User: The target is an ABM domain-containing protein from a Chloroflexota bacterium.

Target sequence: MTGRVTVFFEANPERRARLLELLRADAEGSPAEPGNVCFRVSQDIVDSDRFVICEDWESREALHEHFEQDYAKAVKAAFTDPQLITGFDTWFAGEGA

Starting binder: SARELLENLVEAIERFQERNPKGVVLILRLDDGRYYFIIEDSDGNSLEIELTREEAKITFENMDVLAMLLR

The predicted pose of the binder on its target:
């Protein structure tokens, strides 16, 4: 097992509804993918503009196939769209981490 | 170019892993409008590379490939 991803991020409050649409599509599609162990999107209970995505994939190949999905591409594009996301830390760890 | 960027990131990851082949973590960060690619190991060593927005896009699109380098 090698595909563990943790993403902390902050939405632009004025575009949060759009970001939520993208996140919902990703969260609906990803658990059905071969090799998905876990895919969860959580919204902070104190600051509704802050989110965490926790992902666990059986292999890096499974993570690669996930990145090819349209909903995954849309969320990745959001992370370089300052109209949608204003801050983030995305962590990728190898097996020894 | 995208190719040059990815080659530089791969080289940086590989050099980092030569010193500490386990426990390396890759981080993409956006802080105060600026994008960063960060390599950290379990010994507390880190390397930080500031990316343009376009470079961050390319890096995100290829993180699966970069993560496959991790031991």
């Amino acid at each position: 097992m090698t595909g563990r991803v943790t993403v902390f991020f902050e939405a632009n409050p004025e575009r949060r509804a759009r970001l939520l649409e993208l996140l919902r599509a990703d969260a609906e599609g990803s658990p059905a993918e071969p090799g998905n162990v876990c895919f969860r999107v959580s919204q902070d209970i104190v600051d509704s503009d802050r989110f965490v995505i926790c992902e666990d994939w059986e292999s890096r190949e499974a993570l690669h196939e996930h990145f090819e999905q349209d909903y995954a591409k849309a969320v990745k594009a959001a992370f370089t769209d300052p109209q949608l996301i204003t801050g983030f830390d995305t962590w990728f760890a190898g097996e020894g981490a | 170019s995208a190719r040059e960027l990815l080659e530089n990131l791969v080289e940086a990851i590989e050099r980092f892993q030569e010193r500490n082949p386990k426990g390396v973590v890759l981080i993409l960060r956006l802080d105060d409008g600026r994008y960063y690619f960060i390599i950290e190991d379990s010994d507390g060593n880190s390397l930080e590379i500031e990316l343009t927005r376009e470079e961050a896009k390319i890096t995100f699109e290829n993180m699966d490939v970069l993560a496959m380098l991790l031991r």

Model: All structures and outcomes here are computed predictions; none comes from a measurement.

User: The first step is R53K/A67G, in the binder's second helix. R53 hydrogen-bonds to the backbone of target T80, while A67 rests on target F92 and bonds through its backbone to target R60. Does the modelled complex tighten or loosen?

Model: It loosens. K53 only grazes T80 and P82, G67 makes no lasting contact, and binder Y35 leaves T80. Lysine's shorter reach or glycine's flexibility could be responsible. The starting design remains the template, the best so far.

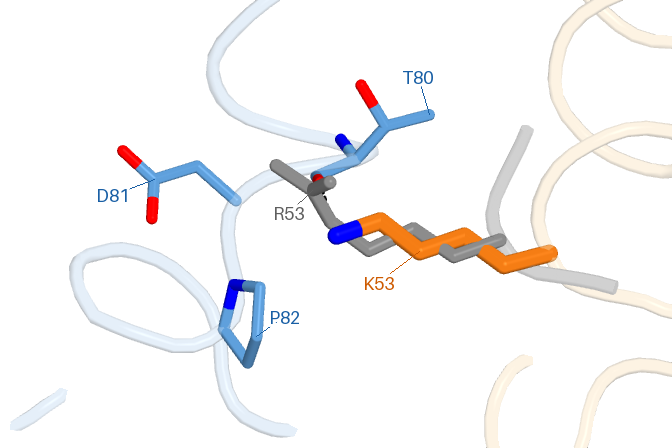
R53K near target T80, D81 and P82, with the old side chain gray, the new one orange and target residues blue. In every panel, a dashed line is a polar contact in that particular model; the text goes by what most predictions agree on, which may be fewer bonds.

User: What would you anticipate from G23L/R53V? Loop residue G23 brushes target A97, and R53 bonds to target T80.

Model: A large predicted decline. The binder has no reliable placement, so its contacts can't be read. Valine cannot supply arginine's hydrogen bond, and leucine may strain the loop, but their effects aren't separated.

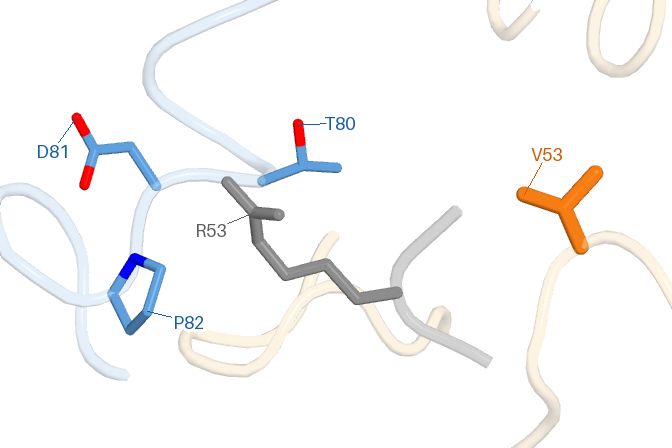
R53V near target T80, D81 and P82, with the variant laid onto the template's pose.

User: In the binder's first strand, L30 lies against target T86, G87 and F88, with a backbone bond to F88. Does L30V disrupt association?

Model: Yes, in the prediction. V30 keeps only its F88 contacts, while binder Y35 loses target T80 and binder L70 loses target A93. New contacts elsewhere, including a backbone bond from binder V24 to target G94, don't compensate. Valine is probably too short for this patch.

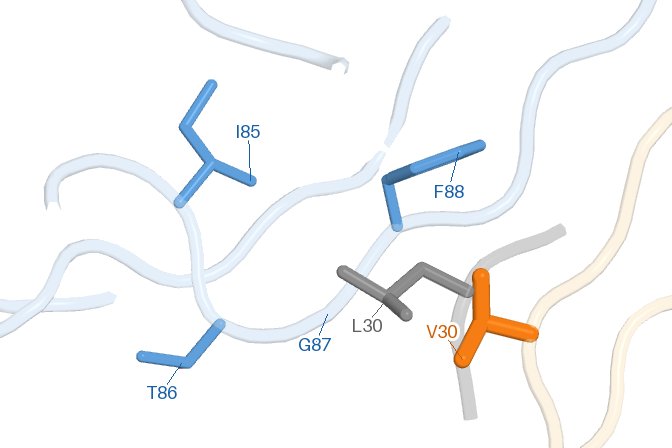
L30V beside target I85, T86, G87 and F88.

User: L28 pairs its backbone with target T90, and helix residue E61 skims target K76. If the template acquires L28V/E61D, which way does binding move?

Model: Probably nowhere; predicted binding stays about flat, so the template is kept. V28 retains the pairing and touches target F88, D61 still skims K76, and the V24–G94 bond appears. Both mutations preserve side-chain character, which may explain the tolerance.

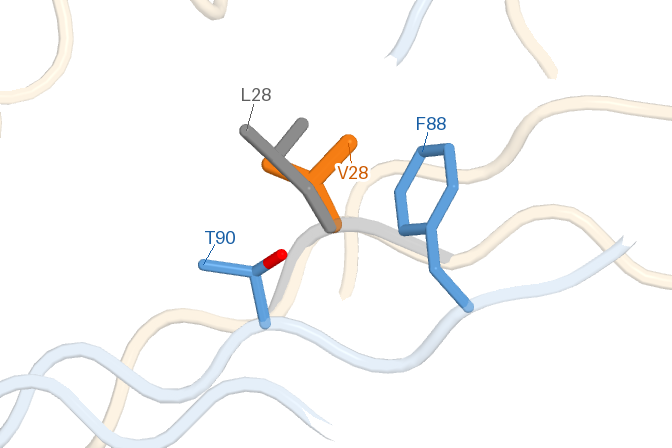
L28V beside target F88 and T90.

User: Strand residue R29 lies along target D89 and forms a salt bridge with it. Does R29N tighten or loosen the model?

Model: It loosens the modelled complex. N29 hydrogen-bonds to D89 and the backbone of target F88, but these neutral bonds seem a poor substitute for the charge pair.

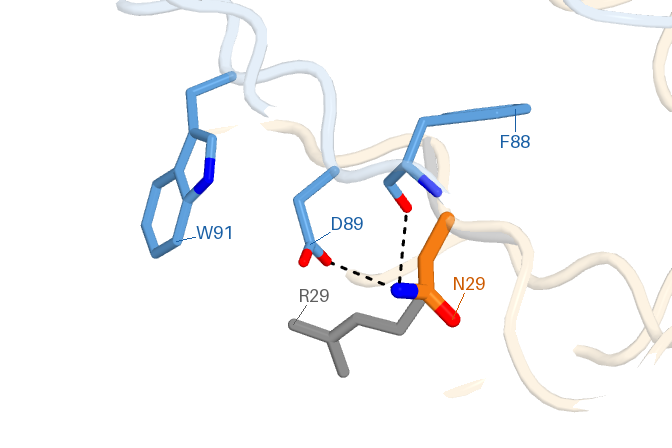
R29N near target F88, D89 and W91.

User: V25, on the same strand, sits against target W91. What do you expect of V25S?

Model: A predicted improvement, and V25S enters the template. S25 still touches W91, the V24–G94 bond forms, and binder L70 leaves target A93. A smaller residue may let the strands pair further, though that bond also appeared in steps that brought no gain.

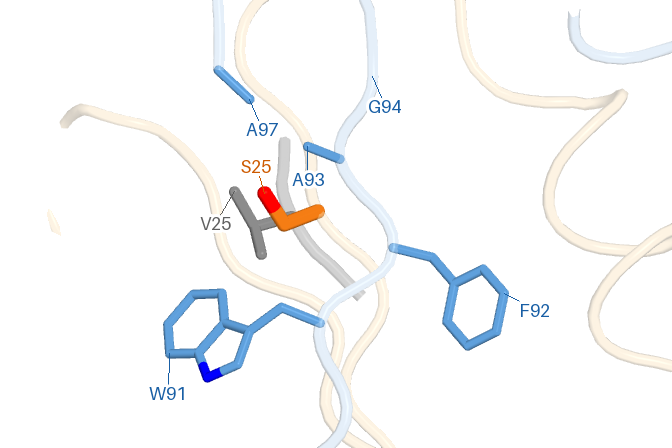
V25S near target W91, F92, A93, G94 and A97.

User: Neither D31, at the strand's end, nor loop residue G33 has a steady target contact. Does D31K/G33K disrupt association?

Model: No, association is predicted to improve, and both join the template. Neither lysine holds onto the target, so contacts don't explain it. Added positive charge might suit this acidic target, but neither mutation can be credited alone.

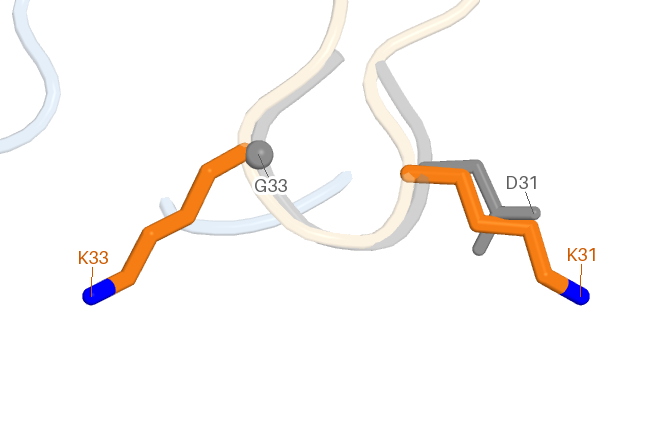
D31K/G33K, with no target residue close enough to draw.

User: Strand residue I27 leans on target W91. Where would I27S send binding?

Model: Sharply downward, by prediction. S27 bonds to the backbone of target T90 but loses W91. The tryptophan's broad ring probably needs a hydrophobic partner here.

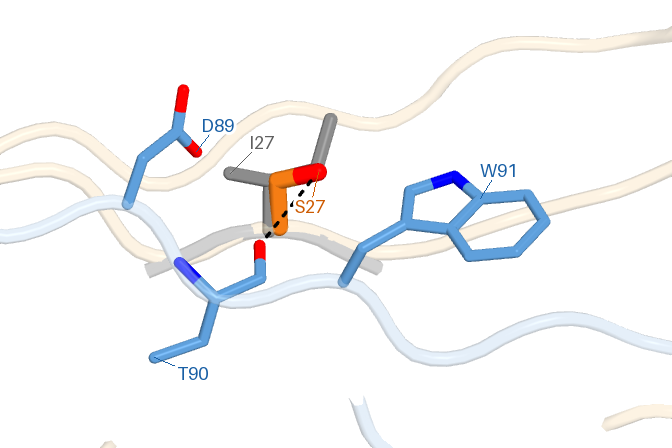
I27S near target D89, T90 and W91.

User: In this template, G23 lightly touches target G96 and A97. Does G23K make the complex tighter or looser?

Model: Looser, in the model. K23 reaches target E95, but without a salt bridge. The loop may depend on backbone angles that glycine adopts most easily.

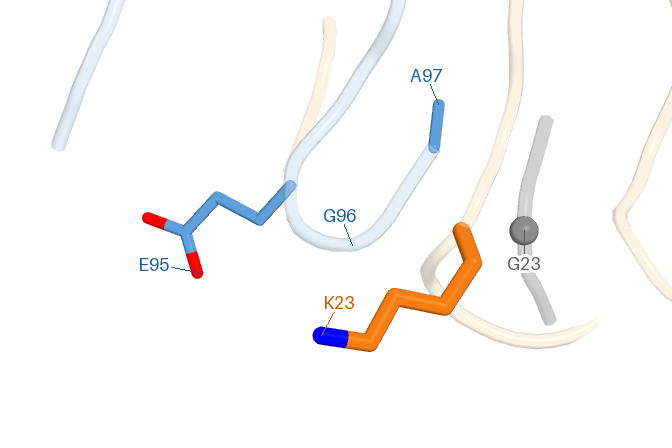
G23K near target E95, G96 and A97.

User: And what would you anticipate from G23W, at that same glycine beside target G96 and A97?

Model: A predicted decline, although W23 lies against both. With charged and aromatic replacements each faring worse, glycine's flexibility or small size seems more valuable than extra contact.

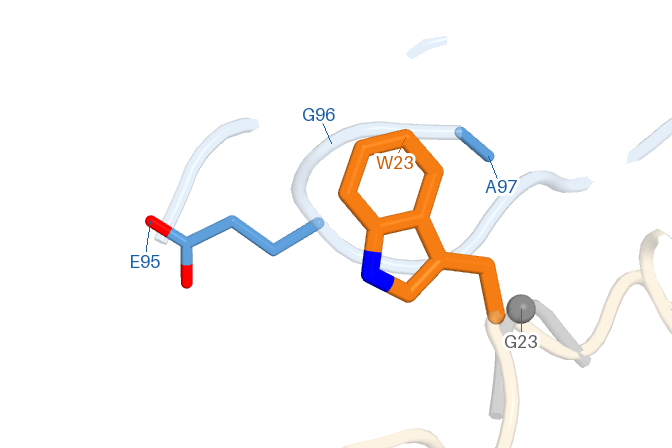
G23W near target E95, G96 and A97.

User: The binder's terminal R71 has only glancing contact with target M1, E95 and G96. Does R71E disrupt association?

Model: Yes, severely in the prediction. E71 settles against M1, while binder S25 loses target W91 and binder A67 loses target R60 and F92. Repulsion from E95 may unsettle this end of the interface.

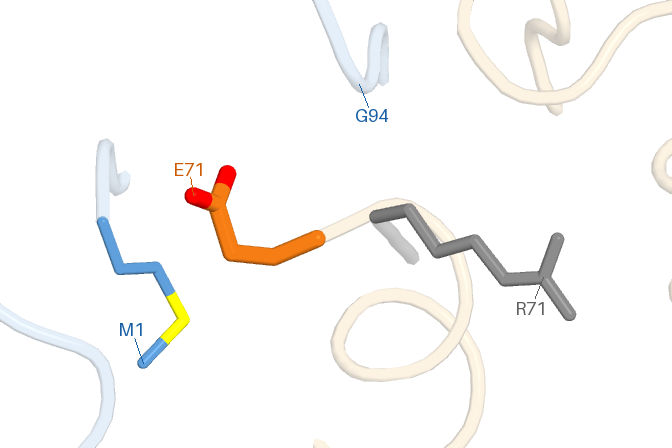
R71E near target M1 and G94.

User: E40, in the binder's second strand, just grazes target W91. Which way does binding go with E40A?

Model: It is expected to stay about level, and the template stands. A40 has no lasting target contact, suggesting that the glutamate contributes little.

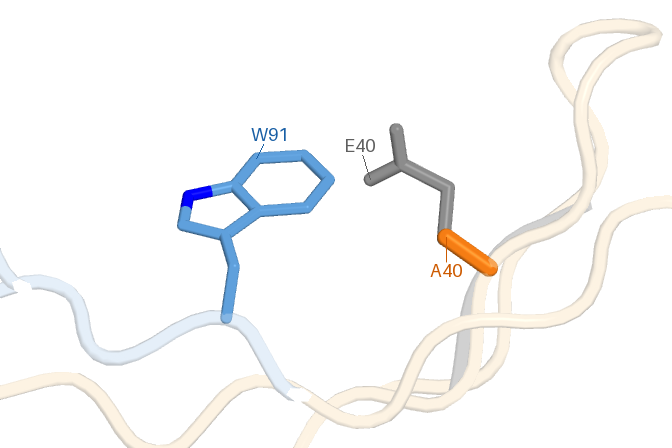
E40A near target W91.

User: Back to I27, against target W91: does I27M tighten or loosen the complex?

Model: The computed complex loosens, though less than with serine. M27 still touches W91, so hydrophobicity alone seems insufficient. Isoleucine's branched shape probably fits the ring and supports the strand better.

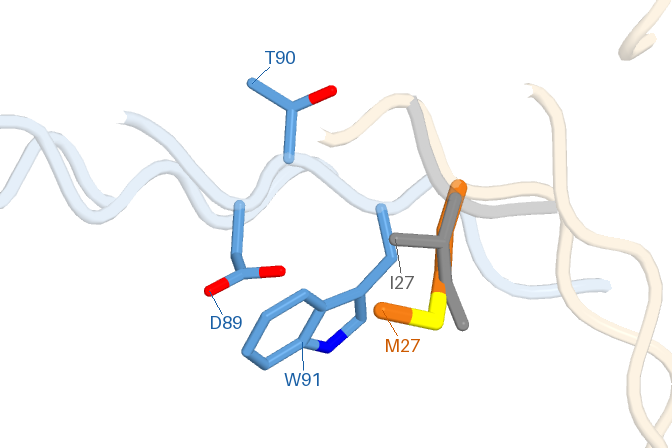
I27M near target D89, T90 and W91.

User: S25 touches target W91, and L30 covers target T86, G87 and F88. What outcome would you expect from S25Q/L30V?

Model: A steep predicted decline. Q25 touches W91 and target A93, but V30 again keeps only F88. Binder Y35 loses target T80 and F88, and binder D64 no longer nestles against target H64. L30V alone cost less on the earlier template, so glutamine may add to the harm.

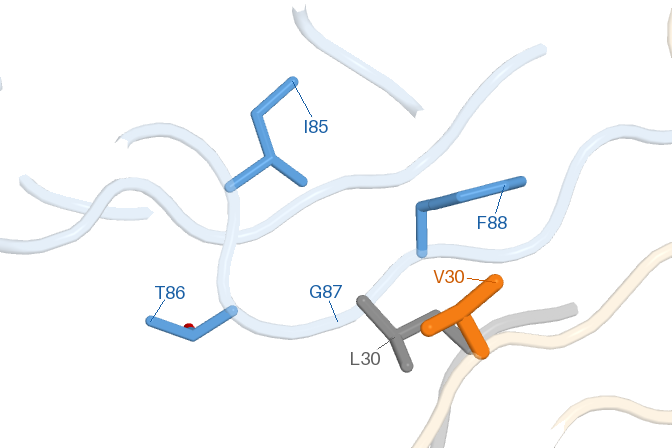
L30V, made together with S25Q, beside target I85, T86, G87 and F88.

User: Strand residue L26 pairs its backbone with target F92. Is association disrupted by L26Q?

Model: Yes, according to the model. The pairing survives and binder M68 gains a backbone bond to target R60, but binder F60 loses target T90. A polar side chain may disturb the packing between the binder's strand and helix.

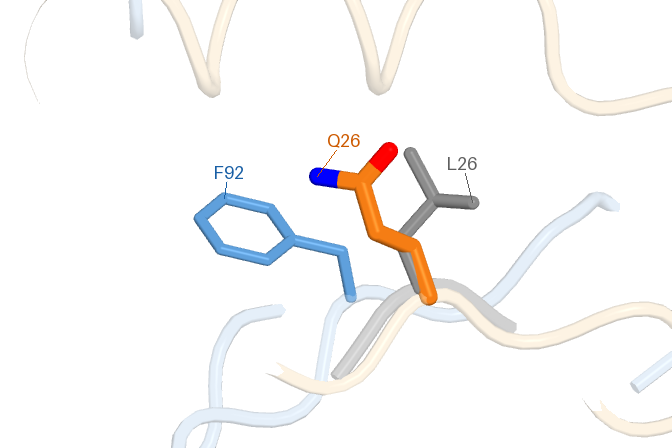
L26Q beside target F92.

User: R29 makes the salt bridge to target D89, and A67 contacts target R60 and F92. With R29L/A67S, where would binding head?

Model: Far downward, the prediction says. S67 keeps alanine's contacts and binder L28 gains a bond to target T90, but L29 touches D89 without the salt bridge. That loss is the likelier cause, given R29N, though serine may contribute.

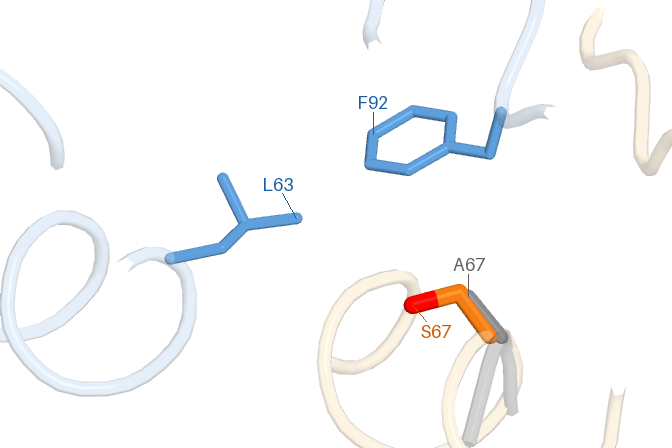
A67S, made together with R29L, near target L63 and F92.

User: F60, in the second helix, presses against target K76, F79, F88 and T90. Does F60M tighten or loosen things?

Model: It tightens the modelled complex, and F60M is carried into the template. M60 keeps K76, F79 and F88 but gives up T90, while binder M68 gains target H64. Flexible methionine may fit among the aromatic rings more easily, letting the helix settle.

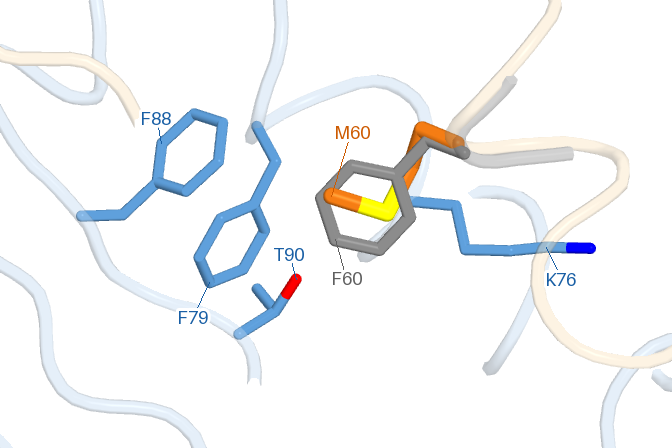
F60M among target K76, F79, F88 and T90.

User: What would you anticipate from L26P, where leucine's backbone pairs with target F92?

Model: A decline in predicted binding. P26 touches F92 and keeps a backbone bond to it, and binder L70 regains target A93, but the V24–G94 bond disappears. Proline lacks an amide hydrogen and probably distorts the strand.

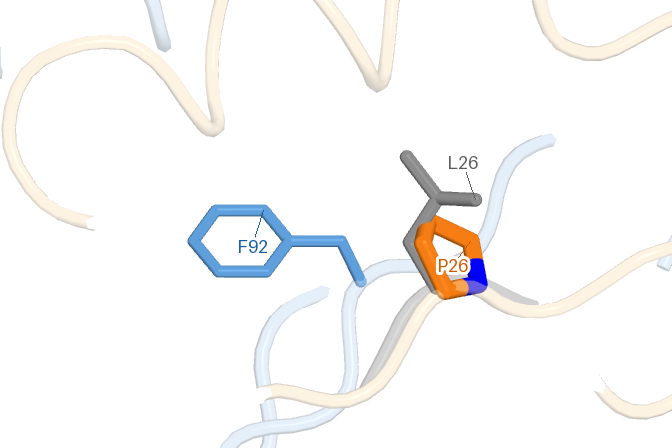
L26P beside target F92.

User: Does E40D, at the glutamate that skims target W91, disrupt association?

Model: No, predicted association is essentially unaffected, so the template is retained. D40 still skims W91, and binder R71 gains a backbone bond to target E95. As with alanine, this position seems to matter little.

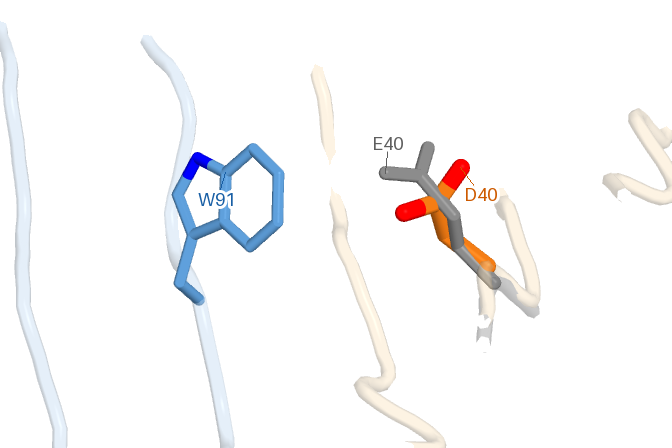
E40D near target W91.

User: Which design is best overall?

Model: The one carrying V25S/D31K/G33K/F60M. It is predicted to bind far better than the start, with a confidently modelled interface.

Its sequence is: SARELLENLVEAIERFQERNPKGVSLILRLKDKRYYFIIEDSDGNSLEIELTREEAKITMENMDVLAMLLR

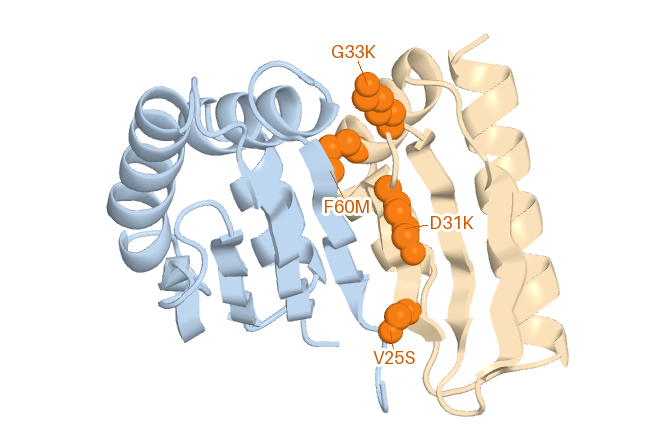
The whole final complex, with the target pale blue, the binder pale orange and side chains that differ from the start as orange spheres.

User: What does this target want from a binder?

Model: The predictions favor a strand that pairs with target F88, T90, F92 and G94, extending to E95. Along it, they favor glycine at binder position 23, a small serine at 25, leucine at 26, branched isoleucine at 27 against target W91, arginine at 29 for target D89, and leucine at 30 across target T86 to F88.

In the binder's helix, they prefer methionine to phenylalanine at 60, against target F79 and F88. Binder D64 bonds to target H64, and R53 and A67 seem worth keeping, although both were changed only in combinations. Lysines at 31 and 33 are favored as a pair, while position 40 tolerates change, as do 28 and 61 when changed conservatively together.

The predictions argue against bulk at binder position 23, glutamine or proline at 26, serine or methionine at 27, losing the charge at 29, shortening 30 and placing an acid at 71.